The target is an archaeal nucleotidyltransferase.

Target sequence: MTFEEFKNDRMRIDAVVRNFEIVGEATNHLSPDLKARYPNTDWKSIAGFRDTLIHGYFGVDLEILWDIIVNKIPLLQVEIAAIVAHEKGTGK

Starting minibinder sequence: METPVERFRRLFRESIEYQVAAYYAELAQAYLKKRGKEDEGKSEEEKRERTLDALELLLDSLEILNYVKKDEDFAEFMERMFRRRLRRRR

Folding the sequences together gives this model.
């Protein structure tokens, strides 16, 4: 799917905006101990994705959101999935 | 109130403000309950469970963000993700 198709898809835009906010909020709810166990993960940048929404006080900058989705999210998903698996595997 | 599935579908298709408020209210309430109850002798296991829940919510959102690029039925994908969350019995 192209950026032009994305920006004309209200359902996908709404999902993106909502999930960027969830990403930031969920990251802020992670314990400091968890974040300290995974220092190679840029927790500040992940939490800051929500600020992209707030930066555009007169509207959401869809180009910035799309750039994050294309260039950052795929590797981040793999990284967080590995953390989830590791934390669940340790039992505690 | 309507069922959680009906609420999610409605908020998802309406305005972002309602979607944000409804979903984050649930997450924020869980966070505030954890903070208030930590001084009440909550176990380390309960603290770990809350952090794991937040971590799984983070991963779910990343999966959604990664899937949004696909030229496939996004509404069906979102419904599957929401049903997966409910099956975790949270």
């Amino acid at each position: 799917m192209t950026f032009e198709e994305f920006k004309n898809d209200r359902m996908r835009i709404d999902a993106v905006v909502r999930n960027f906010e969830i990403v930031g909020e969920a990251t802020n709810h992670l314990s400091p101990d968890l974040k300290a166990r995974y220092p190679n993960t840029d927790w500040k940048s992940i939490a800051g994705f929500r600020d992209t929404l707030i930066h555009g006080y007169f509207g959401v900058d869809l180009e910035i959101l799309w750039d994050i989705i294309v260039n950052k999210i795929p590797l981040l998903q793999v990284e967080i999935a590995a953390i989830v698996a590791h934390e669940k595997g340790t039992g505690k | 109130m309507e069922t959680p599935v009906e609420r999610f579908r409605r908020l998802f298709r309406e305005s972002i403000e309602y979607q944000v408020a409804a979903y984050y209210a649930e997450l924020a309430q869980a966070y505030l309950k954890k903070r208030g109850k930590e001084d009440e002798g909550k176990s380390e296991e309960e603290k770990r469970e809350r952090t794991l829940d937040a971590l799984e919510l983070l991963l779910d959102s990343l999966e959604i963000l990664n899937y949004v690029k696909k030229d496939e039925d996004f509404a069906e994908f979102m419904e599957r993700m929401f049903r997966r969350r409910l099956r975790r019995r949270r």

Every structure and binding outcome here comes from a computed prediction of the interface, not from measurement.

If the first round's p.Tyr31Phe and p.Ala54Lys are tested, they should come out about level with the starting design, which remains the running best. Binder position 31 makes no steady target contact in either form. Lys54, on helix 2, keeps alanine's contact with target His29 and adds a hydrogen bond to its backbone, without evident benefit.

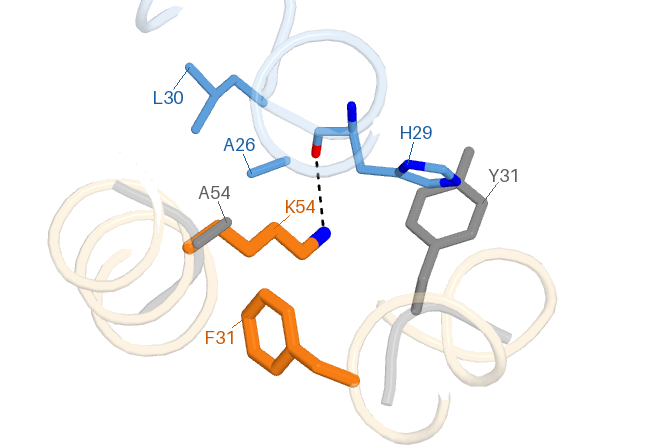
Mutations p.Ala54Lys and p.Tyr31Phe, with old side chains in gray, new ones in orange, and target Ala26, His29 and Leu30 in blue. Only one of the repeated predictions is pictured each time, with dashes for its possible hydrogen bonds; only those that persist from model to model count as bonds in the text.

The short version for p.Glu56Asp in round 2 is likely no change in binding. Aspartate is one carbon shorter but preserves the salt bridge from helix 2 to target Lys88.

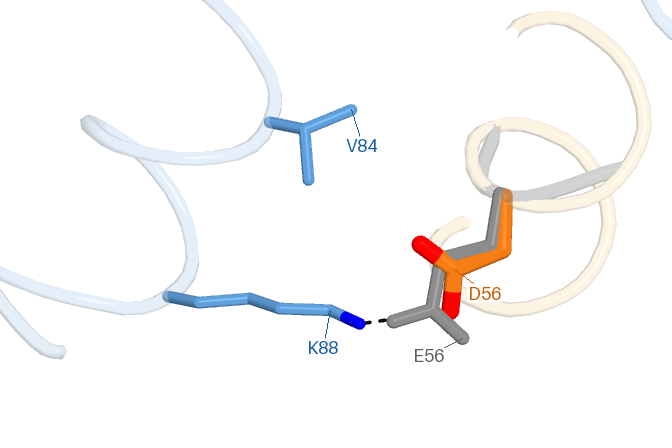
Mutation p.Glu56Asp with target Val84 and Lys88.

In round 3, p.Glu56Asp with p.Leu62Val likely makes the binder neither tighter nor looser. The salt bridge again persists, while the smaller Val62 keeps target Leu76 and Gln77 but loses Ile80. The starting design is retained.

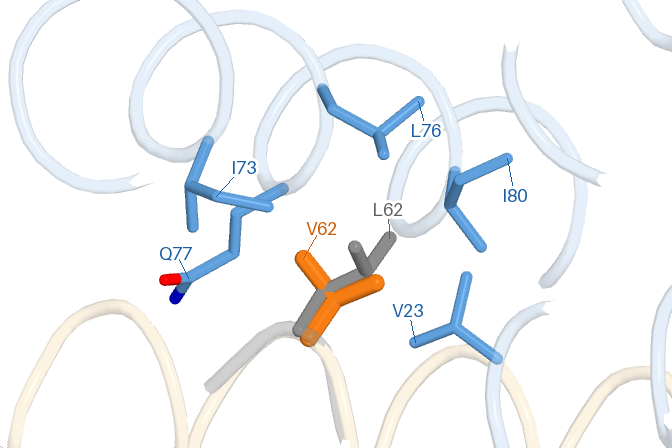
Mutation p.Leu62Val with target Leu76, Gln77 and Ile80.

If round 4's p.Ala21Pro is tested, it should come out ahead of the running best, and it is carried forward. Alanine at this helix 1 position has no steady target contact, whereas proline rests against target Met11, Asp14 and Ala15. Binder Met78 also gains contact with Met11. Proline often strains a helix, but here the added packing may outweigh that cost.

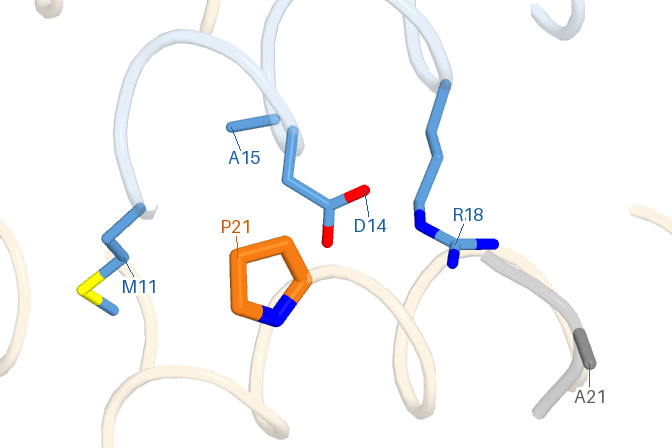
Mutation p.Ala21Pro with target Met11, Asp14 and Ala15, the old binder superimposed on the new pose.

For p.Ala54Ile with p.Leu58Ile in round 5, the prediction is better binding, and both are kept. Ala54 only grazes target Ala26, His29 and Leu30, while isoleucine packs against all three. One helical turn away, Ile58 keeps target Ile80 and trades Val23 for Ala26 and Leu30. Fuller coverage of this largely nonpolar patch may explain the gain, although neither mutation is isolated.

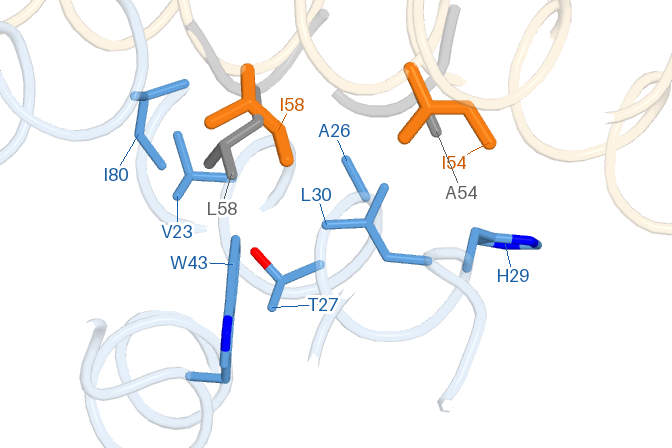
Mutations p.Ala54Ile and p.Leu58Ile with target Val23, Ala26, His29, Leu30 and Ile80.

In round 6, p.Arg50Val with p.Phe74Tyr likely makes a far looser binder than the running best. Val50 cannot supply arginine's side-chain hydrogen bond to the backbone of target His29. On helix 3, Tyr74 keeps target Met11 and Ala15 but loses Arg12. Either loss could matter, and the pair is discarded.

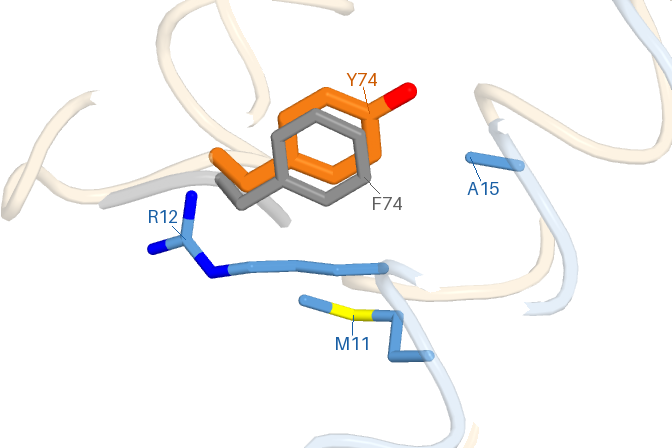
Mutation p.Phe74Tyr with target Met11, Arg12 and Ala15.

If round 7's p.Pro21Glu is tested, it should fall far behind the running best. Glutamate forms a salt bridge with target Arg18 and still touches Ala15, but both it and binder Met78 lose target Met11. The new charge pair apparently cannot replace that nonpolar packing.

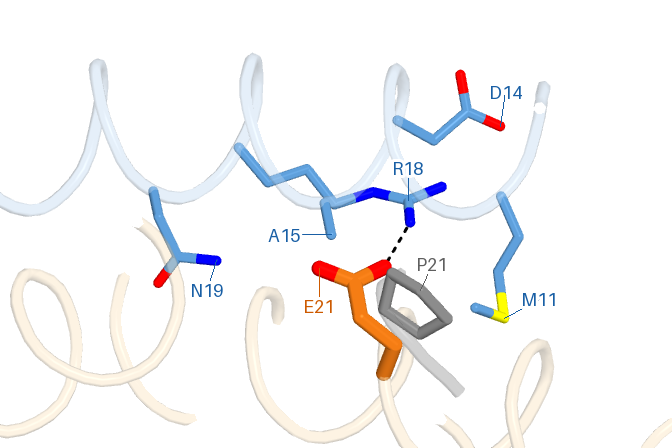
Mutation p.Pro21Glu with target Met11, Ala15 and Arg18.

The short version for p.Pro21Val, p.Arg50Tyr and p.Leu59Met in round 8 is likely no change, and none is kept. Val21 covers target Met11 and Ala15 as proline does, and adds Asp14, suggesting that another compact nonpolar side chain can serve here. Tyr50 retains a hydrogen bond to target His29, while Met59 keeps target Ile80 and Ala81 but loses Gln77.

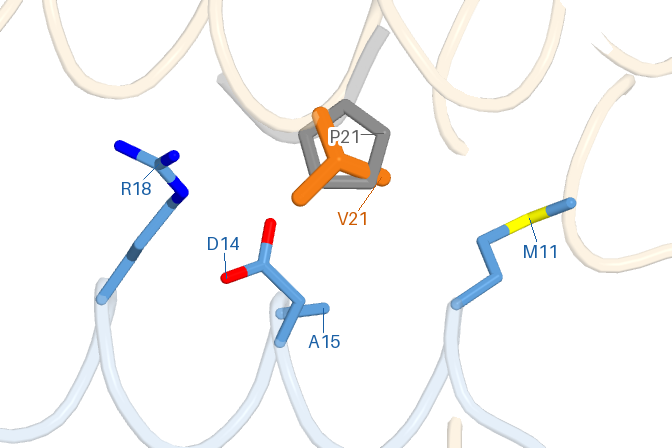
Mutation p.Pro21Val with target Met11, Asp14 and Ala15.

In round 9, p.Val68Ala with p.Leu86Ile likely leaves binding neither tighter nor looser, so the running best stands. Near the end of helix 2, Ala68 gives up packing against target Phe6, Arg12 and Val16, but its backbone still hydrogen-bonds to Arg12. Binder position 86 has no steady target contact either way.

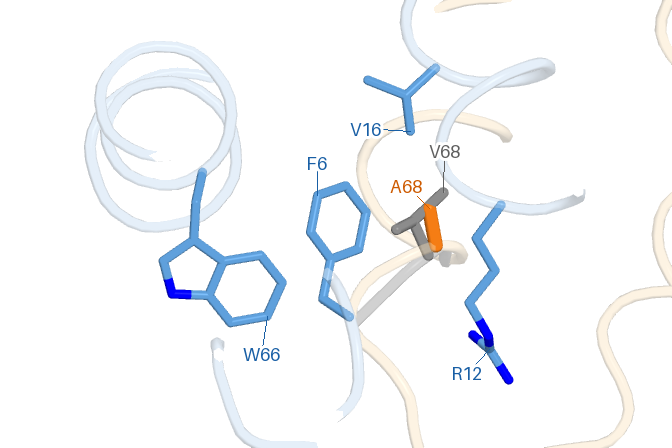
Mutation p.Val68Ala with target Phe6, Arg12 and Val16.

If round 10's p.Glu17Pro, p.Pro21Ser and p.Ala75Gln are tested, they should come out behind the running best. Pro17 gains packing against target Met11, but Ser21 and binder Met78 lose that residue, and Gln75 only brushes it where alanine sits against it. Polar side chains may cover this methionine poorly, although the individual effects cannot be separated.

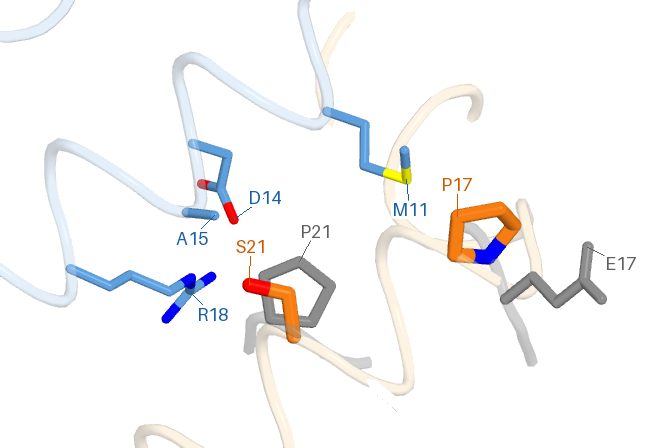
Mutations p.Pro21Ser and p.Glu17Pro with target Met11, Asp14, Ala15 and Arg18.

For p.Glu72Gly in round 11, the prediction is essentially no change, and glutamate stays. This loop position hydrogen-bonds to target Arg12 through its backbone, which glycine also does. New contacts between binder Asp71 and target Met1 bring no apparent advantage.

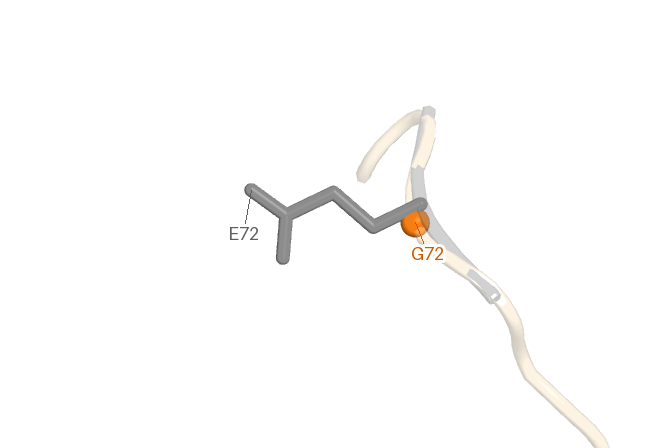
Mutation p.Glu72Gly, with no target residue close enough to be drawn.

In round 12, p.Glu17Lys, p.Gln29Phe and p.Leu65Ile likely make a tighter binder, and all three enter the running best. On helix 1, Phe29 lies against target Glu21, Ile22 and Glu25, which glutamine scarcely reaches. Its ring plausibly suits the isoleucine and the nonpolar stems of the glutamates. Ile65 retains target Val16, Asn19, Phe20 and Ile73, and position 17 still only skims target Met11. Position 29 changes most visibly, but cannot be credited alone.

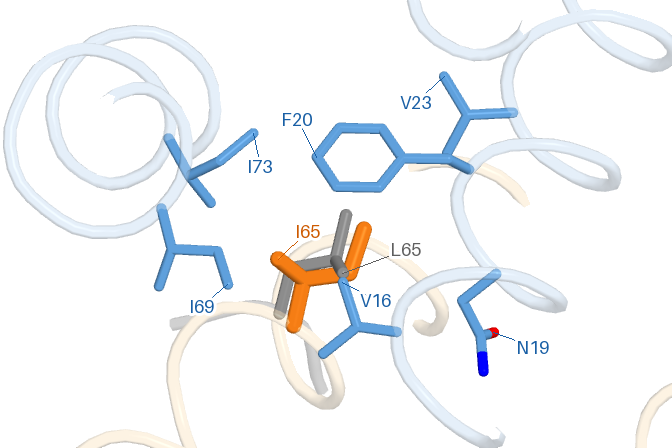
Mutation p.Leu65Ile with target Val16, Asn19, Phe20 and Ile73.

If round 13's p.Gly36Ala is tested, it should finish about level with the running best, and it is not kept. Alanine generally favors a helix more than glycine does, but at this helix 1 position both make only marginal contact with target His29.

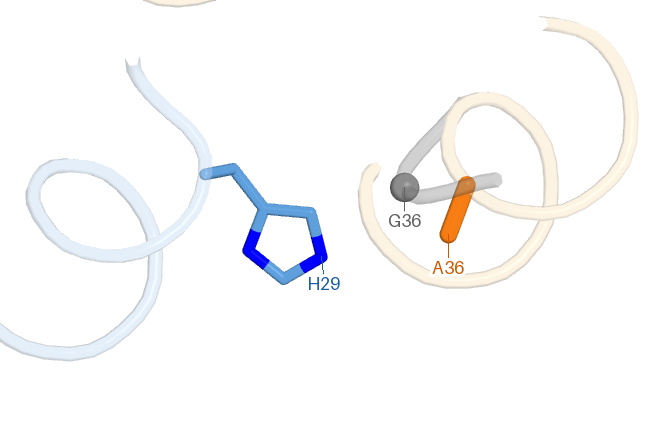
Mutation p.Gly36Ala with target His29.

The short version for p.Phe29Met, p.Lys69Glu and p.Asp71Glu in round 14 is likely much worse binding. Met29 keeps phenylalanine's partners, and Glu71 adds a salt bridge to target Arg12 while remaining near the like-charged Glu5. Glu69, at the end of helix 2, loses target Val70 and the backbone hydrogen bond with Met1. Binder Pro21 also loses target Met11 and Ala15, suggesting a disturbance that spreads beyond the mutated sites. All three mutations are discarded.

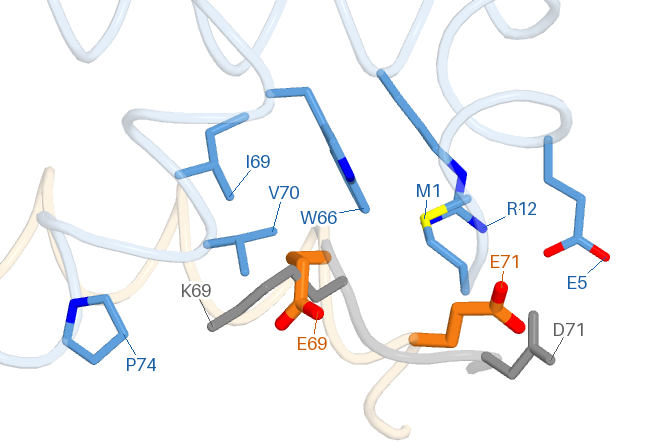
Mutations p.Lys69Glu and p.Asp71Glu with target Met1, Glu5, Arg12 and Val70.

In round 15, p.Phe12Leu, p.Glu49Gln and p.Leu52Ile likely make the binder neither tighter nor looser, and none is adopted. Binder positions 12 and 49 lack steady target contacts before and after. Ile52 keeps target Lys88 and adds Glu87, with little apparent effect.

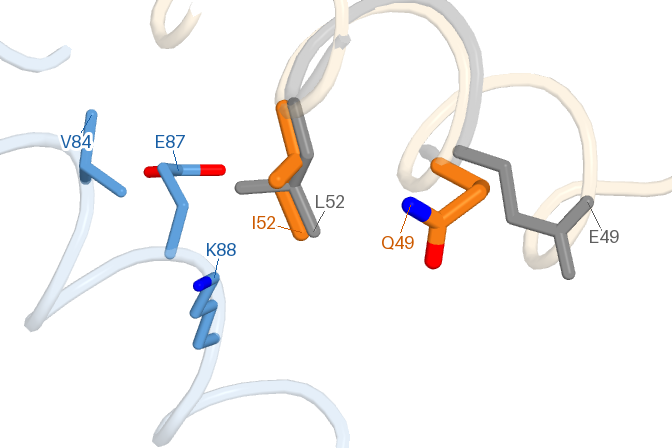
Mutations p.Leu52Ile and p.Glu49Gln with target Val84, Glu87 and Lys88.

If round 16's p.Arg48Glu, p.Leu62Gly and p.Ile64Val are tested, they should come out far behind the running best. The variant cannot be placed reliably on the target, so only the old contacts offer clues. Arg48 hydrogen-bonds to the backbone of target Glu87 and Lys88, Leu62 fits against target Ile73, Leu76, Gln77 and Ile80, and Ile64 touches target Asn19. Glutamate cannot donate those hydrogen bonds, and glycine removes a side chain while making the helix more flexible. Any of the three mutations may contribute.

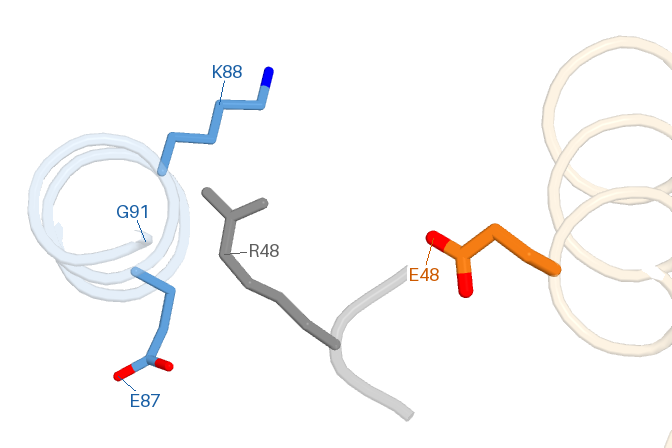
Mutation p.Arg48Glu with target Glu87, Lys88 and Gly91, the variant superimposed on the earlier design's pose.

For p.Val68Ala alone in round 17, the prediction is little or no change, and valine stays. Packing against target Phe6, Arg12, Val16 and Ile69 disappears, while the backbone hydrogen bond to Arg12 survives. As in round 9, valine's extra bulk appears dispensable.

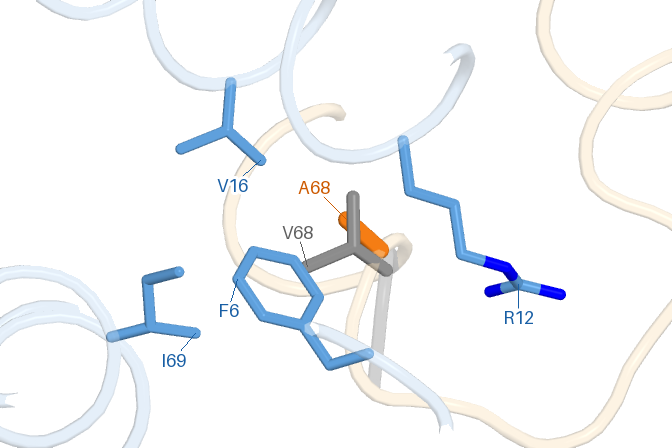
Mutation p.Val68Ala with target Phe6, Arg12, Val16 and Ile69.

In round 18, p.Val5Ala, p.Thr51Gln and p.Val68Ala likely leave binding neither tighter nor looser, and the running best is unchanged. Gln51 exchanges target Leu34 for packing against Leu30 and Ser31, and forms hydrogen bonds to His29 and Ser31. Such bonds may only repay the cost of displacing water. Ala68 behaves as before, and binder position 5 makes no steady target contact.

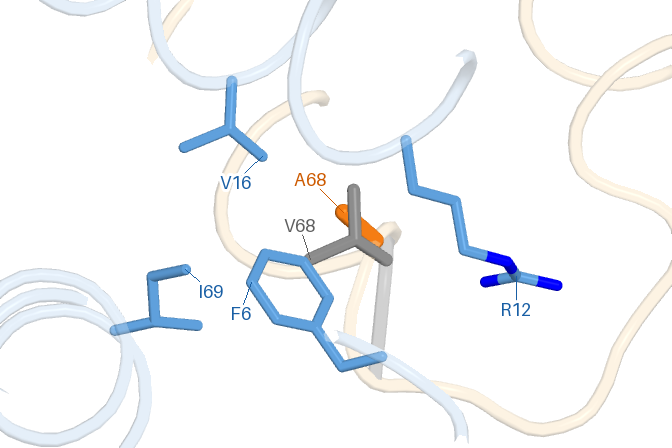
Mutation p.Val68Ala beside target Phe6, Arg12, Val16 and Ile69.

If round 19's p.Phe74Tyr is tested, it should come out far behind the running best. Tyr74 again loses target Arg12, and binder Tyr18 and Ala75 lose target Met11, although other contacts form nearby. The added hydroxyl may be hard to accommodate in this packed region. This mutation could therefore suffice to explain round 6, leaving the effect of p.Arg50Val unresolved.

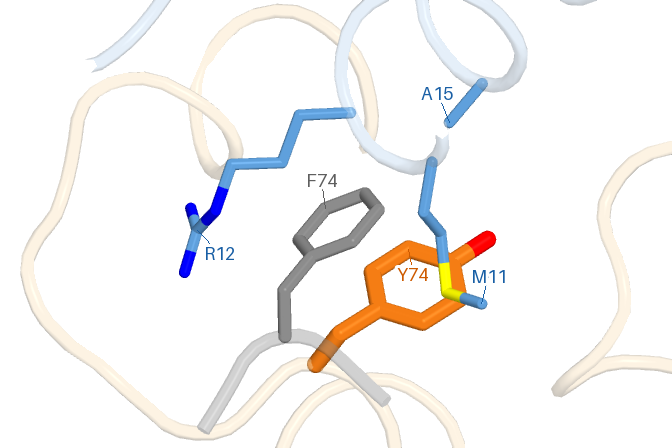
Mutation p.Phe74Tyr beside target Met11, Arg12 and Ala15.

The best design overall comes from round 12 and carries p.Glu17Lys, p.Ala21Pro, p.Gln29Phe, p.Ala54Ile, p.Leu58Ile and p.Leu65Ile. Its interface is modelled with confidence, and it is predicted to bind far better than the starting design.

Final sequence: METPVERFRRLFRESIKYQVPAYYAELAFAYLKKRGKEDEGKSEEEKRERTLDILELILDSLEIINYVKKDEDFAEFMERMFRRRLRRRR

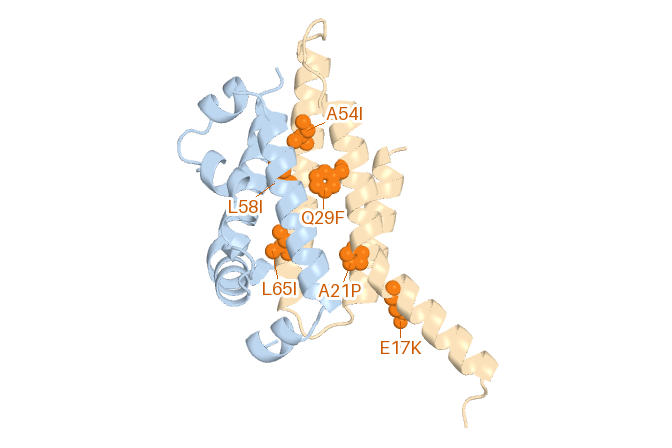
The final complex, with the target in pale blue, the binder in pale orange, and side chains that differ from the start as orange spheres.

Against this target, the predictions favor a nonpolar face on binder helix 2, formed by Ile54, Leu55, Ile58, Leu59, Leu62 and Ile65. Polar contacts accompany it: binder Arg48 bonds to the backbone of target Glu87 and Lys88, Ser61 to target Asn19, Asn66 to target Gln77, and the Lys69 backbone to target Met1. Either acidic residue serves at position 56. The predicted gains accompany added packing, with a compact nonpolar residue at 21 over target Met11 and Ala15 and, as parts of combined changes, isoleucine at 54 and phenylalanine at 29. Positions 68 and 72 tolerate smaller side chains while their backbones hold target Arg12.

The predictions favor keeping phenylalanine at binder position 74, and clearly disfavor tyrosine there or glutamate at 21. Charge reversal at 48 or 69, glycine at 62 and serine at 21 also warrant caution, although each appears only alongside other mutations. An extra hydrogen bond or salt bridge is not expected to compensate for lost packing around target Met11.